# Designing a nanobody against ribosomal protein bL28

The target was bL28, a protein of the large ribosomal subunit of Zymomonas mobilis subsp. mobilis. The binder was a 126-residue nanobody.

Target sequence: MSRICELTGKGRQVGNNVSHANNRTKRTFLPNLQNVTLISDALGKGVTLRVSTHGLRSVEHVGGLDNWLLKTKNEKLSTRALKVKREVAKKLAAA

Starting nanobody: EVQLLESGGGEVQPGGSLRLSCAASGFSVSDYYMSWYRQAPGKQREWVSTINDRGSIYYAESVKGRFTISRDNAKNTLYLQMSSLRAEDTAVYYCAAIDPRRADYYYMYEEDYDYWGQGTLVTVKP

Computed backbone of the complex, before any changes:
Amino acid sequence: MSRICELTGKGRQVGNNVSHANNRTKRTFLPNLQNVTLISDALGKGVTLRVSTHGLRSVEHVGGLDNWLLKTKNEKLSTRALKVKREVAKKLAAA
Amino acid sequence: EVQLLESGGGEVQPGGSLRLSCAASGFSVSDYYMSWYRQAPGKQREWVSTINDRGSIYYAESVKGRFTISRDNAKNTLYLQMSSLRAEDTAVYYCAAIDPRRADYYYMYEEDYDYWGQGTLVTVKP
Repeated sequence: MSRICELTGKGRQVGNNVSHANNRTKRTFLPNLQNVTLISDALGKGVTLRVSTHGLRSVEHVGGLDNWLLKTKNEKLSTRALKVKREVAKKLAAA
Repeated sequence: EVQLLESGGGEVQPGGSLRLSCAASGFSVSDYYMSWYRQAPGKQREWVSTINDRGSIYYAESVKGRFTISRDNAKNTLYLQMSSLRAEDTAVYYCAAIDPRRADYYYMYEEDYDYWGQGTLVTVKP
């Protein structure tokens, strides 16, 4: 069972790797996932998503959720993020 | 000393309305990001609405069109007008505040909030 970033759909399948005596802990490479409310100025609402730290920094880097969604190819978005992108694009087209 | 005191919770029929109040002391509501969160029994606390220090207002999808956040700077009070209430709106509602210097314009993160009220219960009858 994997946990995924609801912005990109990225996640890592959890694998149990037990080897030698000092490796009894489960080894996982899950992204650091936090529930964060991302602001869409175009839609006038916040979208609460489970987001990796990497995803959040990417949004900050390009100046917000709307900008990030519009520059990101559809196939690289999670289902939830793609829905928000379509709403943003529709809203901006009507302006 | 900073305090947030919620009031106005109660029992209501589906489709009904309530107005929640959050009286703030120790800071000005106009200077902070002011938010409502809610927590239903057995669930994680979820964001409901925010009014930021510049007056921009945002809502969760589940409440947009039914809830209205506002503030009265003279009374130093945050409000949440709730209408068209549904059973799934039953929760303890919390007022919360974060200093804009710690807040990010692009997102809100529950763990960054400096101040929380004790909550007011809203029950929407089934």

The site centred on the target's strand residues Q34 to S40, G44 to G46, and T48. Around them lay helical D41, L43, L56, E60 and E87, and loop residues G63 and G64. The nanobody met this surface with CDR2, CDR3 and part of its framework. Numbering is sequential along each chain and follows no antibody scheme.

Every structure and outcome here was a computed prediction, and none was measured in a laboratory.

## Trial 1: Y107->H

The binder's Y107, in CDR3, lay against target V36, L38, L56 and E60 and hydrogen-bonded to E60. With Y107->H, predicted binding came out weaker than for the starting design, so tyrosine stayed.

The variant could not be placed reliably, leaving its contacts unknown. Histidine, being smaller and more polar, probably suited this largely hydrophobic patch poorly.

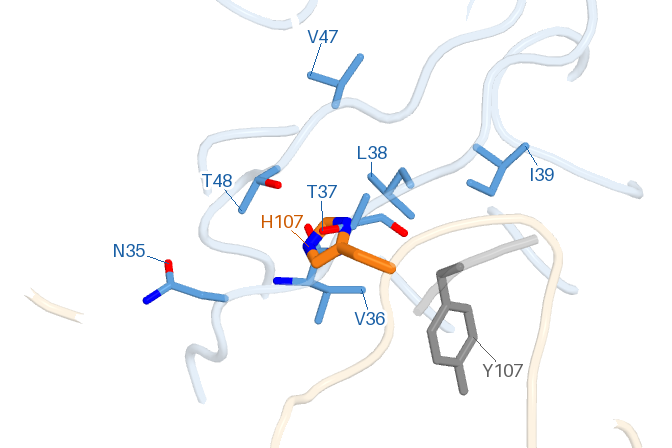
Y107->H laid onto the earlier design's pose, with the old side chain gray, the new one orange, and target residues, including V36, T37 and L38, blue. The close-ups each come from a single predicted structure, whose polar contacts are dashed; the description keeps to bonds found in a majority of the models.

## Trial 2: Y109->R

In CDR3, Y109 touched target Q34 and V36 and hydrogen-bonded to Q34. The Y109->R variant was predicted to engage the target more strongly than the start, and became the best design so far.

Arginine kept the Q34 hydrogen bond and the V36 contact. Its flexible chain and polar tip may have fitted this spot better, although no new contact explained the gain.

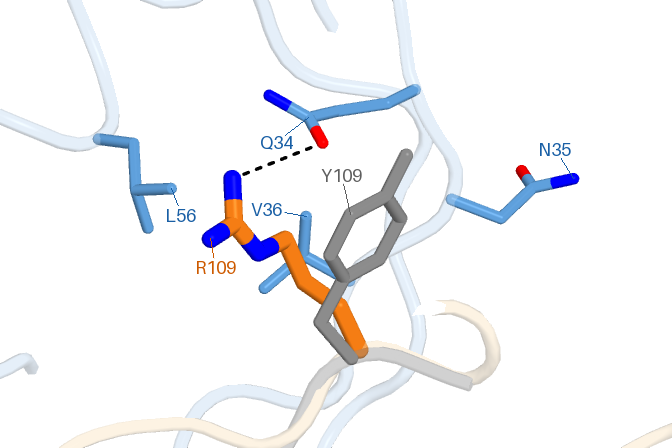
Y109->R with target Q34, N35, V36 and L56.

## Trial 3: Y107->I

Y107->I replaced the binder tyrosine that touched target V36, L38, L56 and E60. In silico, affinity was about unchanged from the best design so far, and tyrosine was retained.

Isoleucine reached L38, L56 and E60 without hydrogen-bonding to E60, and binder R109 lost its bond to target Q34. Taken with the histidine result, this suggested that hydrophobic packing mattered more here than the hydroxyl did.

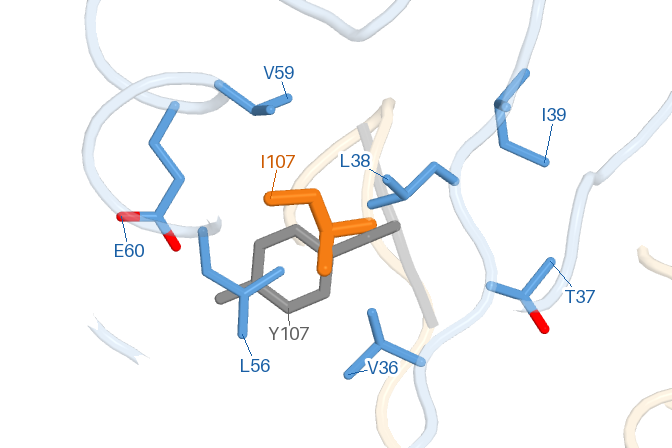
Y107->I among target residues including L38, L56 and E60.

## Trial 4: Y106->M

Y106 in CDR3 made a backbone-to-backbone hydrogen bond with target I39 and rested on G63 and G64. Y106->M in the binder left modelled binding much as it was, and was not adopted.

Methionine preserved those contacts and also touched target E60. A backbone bond needs no particular side chain, which may explain the tolerance.

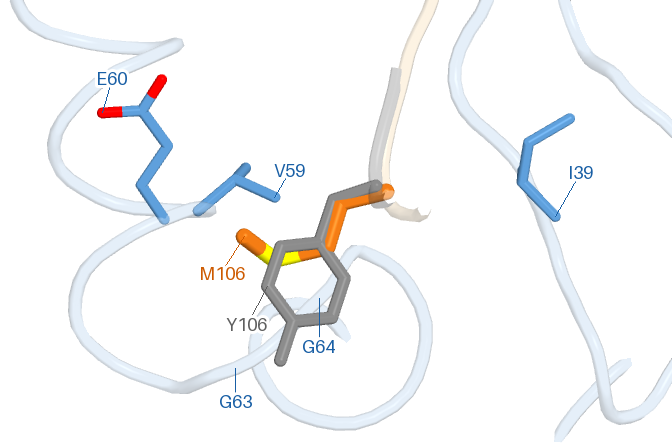
Y106->M with target I39, V59, E60, G63 and G64.

## Trial 5: M108->L

Consider M108->L, at a CDR3 residue that touched target T37 and I39 and paired its backbone with that of T37. It helped predicted binding and was carried forward.

Leucine kept the backbone bond but lost the packing. Elsewhere, binder Y59 gained a backbone bond with target G44, and binder K64 settled against target K45. The shorter side chain may have let the nanobody seat better along the strands.

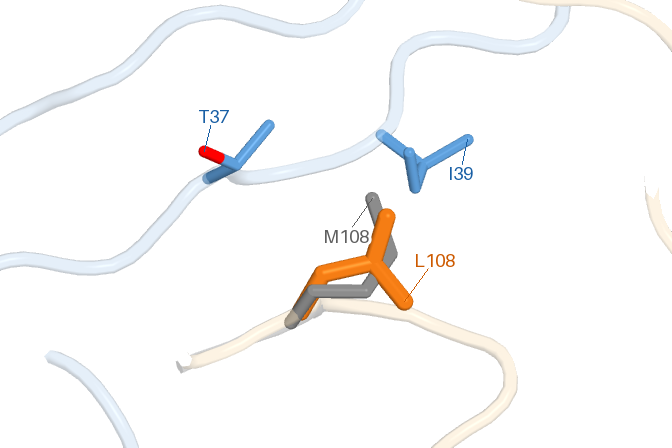
M108->L with target T37 and I39.

## Trial 6: Y106->H

Binder Y106 now touched target E60 as well as G63 and G64, and remained backbone-bonded to I39. According to the structural model, Y106->H left binding essentially unaffected, so tyrosine stayed.

Histidine retained all but the E60 contact, while binder K64 exchanged packing on target K45 for a bond to the G44 backbone. Again, the side chain at 106 seemed secondary.

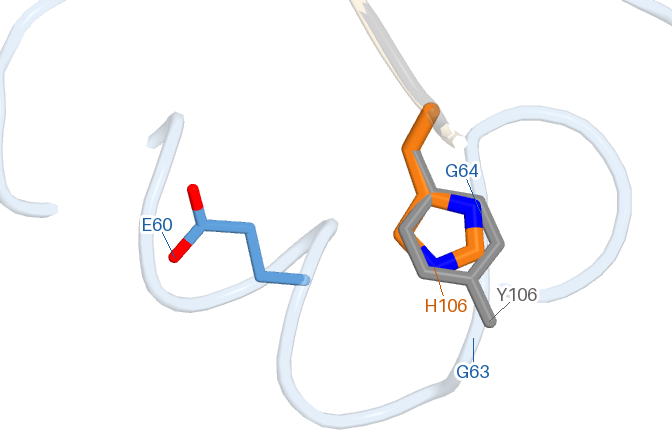
Y106->H with target E60, G63 and G64.

## Trial 7: L108->F

Binder L108 held target T37 through a backbone hydrogen bond. With L108->F, computed binding came out far weaker than for the best design so far, and leucine was kept.

Phenylalanine maintained that bond and touched T37 and I39, but the Y59 and K64 contacts gained with leucine disappeared. The bulky ring plausibly propped the surfaces apart, so that local packing came at a cost elsewhere.

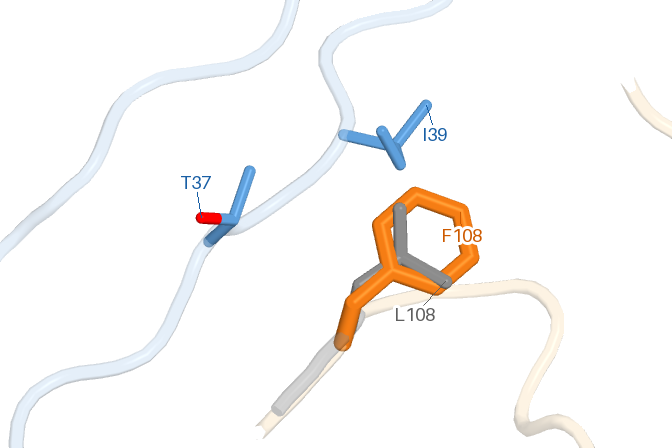
L108->F with target T37 and I39.

## Trial 8: Y105->R

At this stage, Y105 in CDR3 only grazed target I39 and D41. The Y105->R variant was predicted to engage the target more strongly than the best design so far, and replaced it.

Arginine merely brushed I39, so the contacts did not explain the gain. Longer-range attraction to the acidic D41 was one possibility.

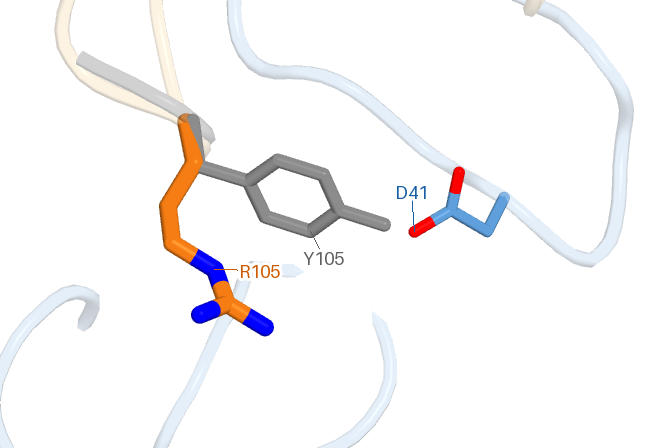
Y105->R with target D41.

## Trial 9: D31->N + I98->L + D104->N + D114->K

Binder D31 in CDR1, and I98 and D114 in CDR3, had no stable target contacts, whereas CDR3's D104 sat near the similarly negative target E60. In silico, D31->N + I98->L + D104->N + D114->K raised affinity, and all four were carried forward.

N104 hydrogen-bonded to E60, while the others stayed out of contact. Replacing repulsion with a hydrogen bond was a plausible explanation, but the trial isolated no single mutation.

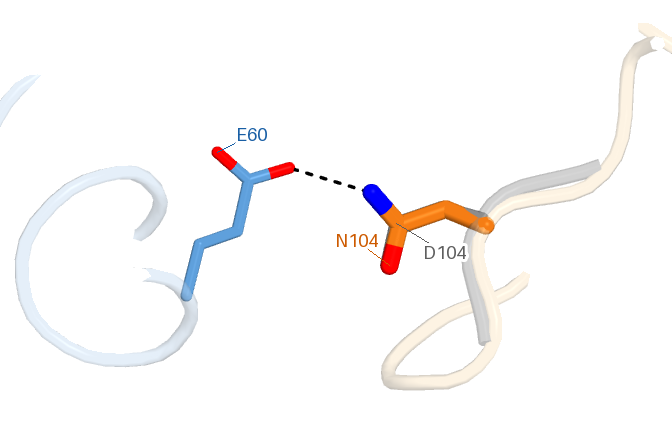
D104->N with target E60.

## Trial 10: N31->D + L98->E + R105->P + E111->R

Binder N31 and L98 lacked lasting contacts, while CDR3's R105 and E111 skimmed target I39 and Q34, respectively. N31->D + L98->E + R105->P + E111->R weakened predicted binding, and the set was dropped.

R111 gained a hydrogen bond to Q34, P105 still skimmed I39, and binder E61 no longer lay near the like charge of target E87. None of this explained the loss. Proline or the new charge at 98 might have disturbed CDR3, but the effects could not be separated.

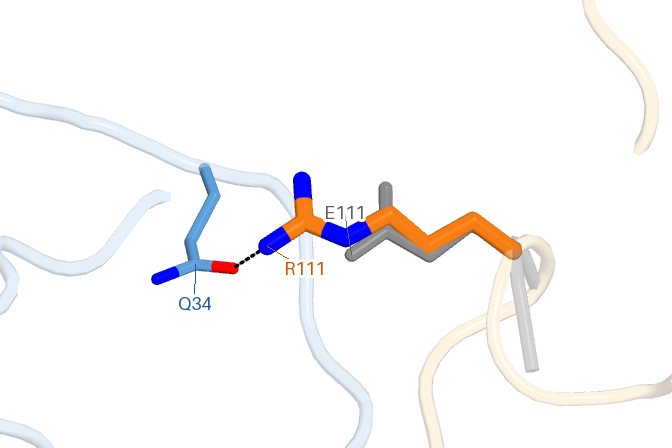
E111->R with target Q34.

## Trial 11: P100->A

Take P100->A, at a CDR3 proline with no persistent target contact. It made no appreciable difference to predicted binding, and proline remained.

Alanine also stayed clear of the target, and proline's rigidity appeared dispensable here.

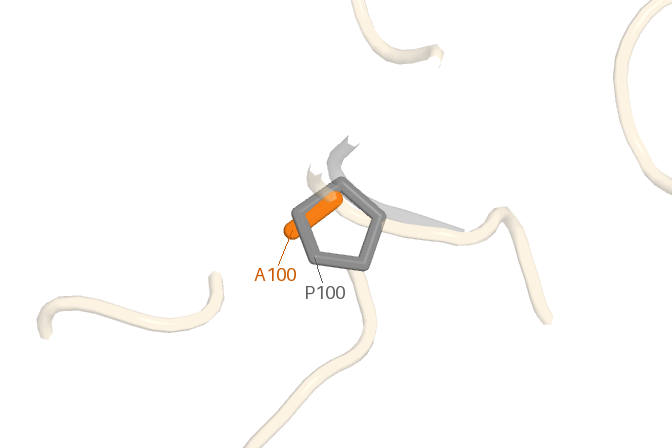
P100->A, with no target residue close enough to draw.

## Trial 12: Y58->M

Y58 in CDR2 lay across target I39, D41, G44 and K45 and hydrogen-bonded to D41. According to the structural model, Y58->M decreased binding, so tyrosine was kept.

Methionine reached only I39 and K45. Binder Y59 lost its bond to target G44, and binder K64 its packing on target K45. A new bond from binder Q44 to target N35 did not compensate, nor did separating binder E61 from target E87. Tyrosine's ring and hydroxyl probably anchored this region.

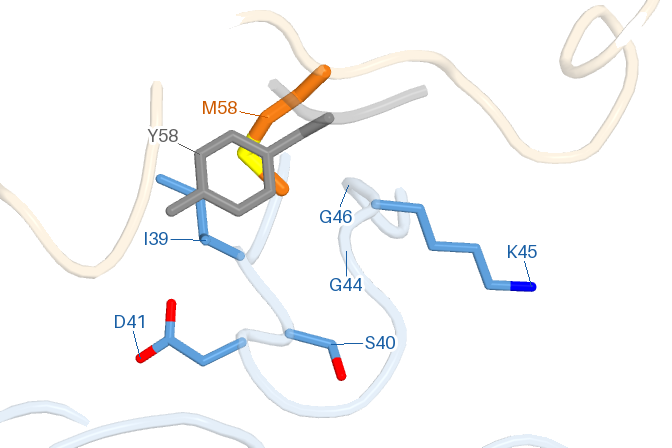
Y58->M among target residues including I39, D41, G44 and K45.

## Trial 13: K114->D

K114->D restored the starting residue at a CDR3 position without regular target contact. Predicted binding came out about equal to that of the best design so far, and lysine stayed.

Aspartate made no stable contact either, suggesting that this charge had contributed little in trial 9.

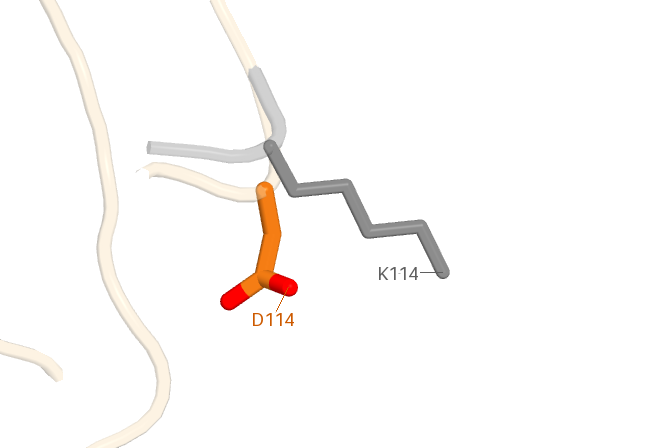
K114->D, with no target residue close enough to draw.

## Trial 14: L98->I

Binder L98 likewise had no consistent target partner. The L98->I variant was predicted to engage the target about as strongly as the best design so far, which kept leucine.

Isoleucine also remained off the interface. This made D104->N a likelier source of the trial 9 gain, although D31->N was never tested alone.

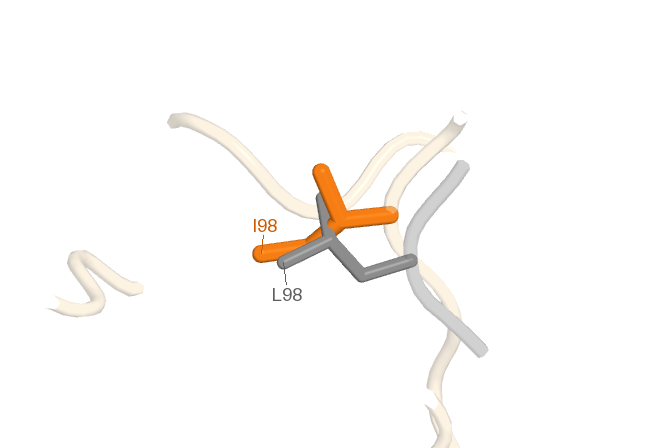
L98->I, with no target residue close enough to draw.

## Trial 15: Y59->N + Y106->W + L108->Q + E111->P

Backbone bonds joined CDR2's Y59 to target G44 and G46, binder Y106 to I39, and binder L108 to T37. L108 also touched I39, and binder E111 grazed Q34. In silico, Y59->N + Y106->W + L108->Q + E111->P lowered affinity sharply, and none was kept.

N59 bonded only to G46, Q108 lost the I39 packing, and P111 had no stable contact, while W106 preserved tyrosine's contacts. Binder Y58 and K64 also lost packing on target D41 and K45, respectively. The interface seemed to loosen broadly, with no single mutation identifiable as the cause.

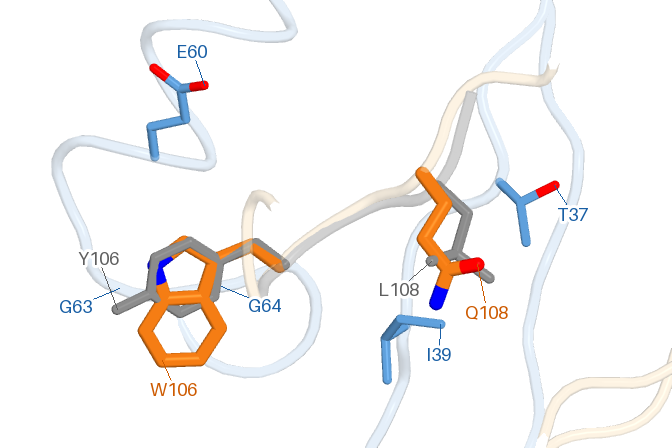
Y106->W + L108->Q with target T37, I39, E60, G63 and G64.

## Trial 16: Y106->N

Binder Y106 still paired with the target I39 backbone and touched E60, G63 and G64. Y106->N left modelled binding about as it was, and was not adopted.

Asparagine kept the backbone bond but packed only against G64, further suggesting that the main chain did most of the work here.

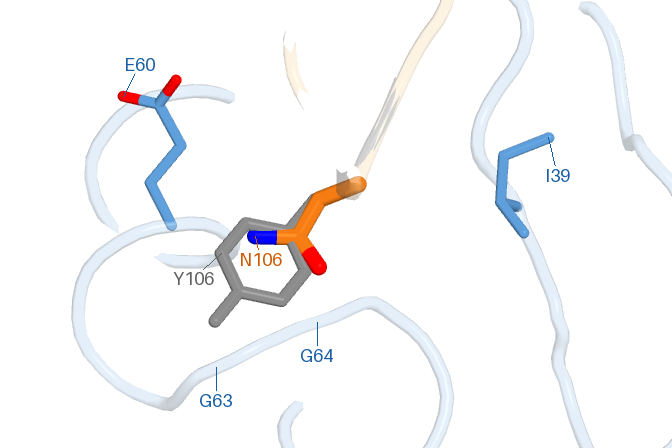
Y106->N with target I39, E60, G63 and G64.

## The resulting design

The best design overall carried D31->N + I98->L + D104->N + Y105->R + M108->L + Y109->R + D114->K. Its predicted binding was far better than the start's, and its interface was modelled with confidence.

Final sequence: EVQLLESGGGEVQPGGSLRLSCAASGFSVSNYYMSWYRQAPGKQREWVSTINDRGSIYYAESVKGRFTISRDNAKNTLYLQMSSLRAEDTAVYYCAALDPRRANRYYLREEDYKYWGQGTLVTVKP

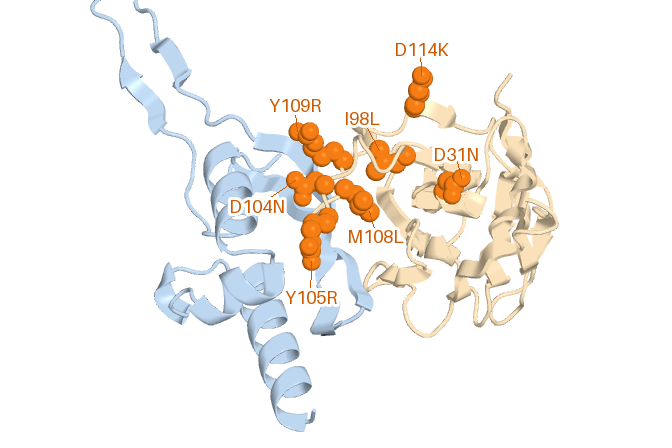
The whole final complex, with the target pale blue, the binder pale orange, and side chains that differ from the start as orange spheres.

## What this target wanted

The predictions favored backbone pairing with the target's strands: binder 106 with I39, 108 with T37, and 59 with G44 and G46. Position 106 accepted varied side chains, whereas 108 did best with leucine. Position 107 suited a hydrophobic tyrosine or isoleucine against target L38 and L56, and 58 favored a tyrosine reaching D41. In the framework, W47 packed on target T37 and G46, E61 formed a salt bridge with target K45, and K64 bonded to the target backbone at L43 and G44.

Arginine was preferred to tyrosine at 105 and 109, and a neutral hydrogen-bond donor probably suited 104. The predictions argued against histidine at 107, phenylalanine at 108, methionine at 58 and, less certainly, a negative charge facing target E60.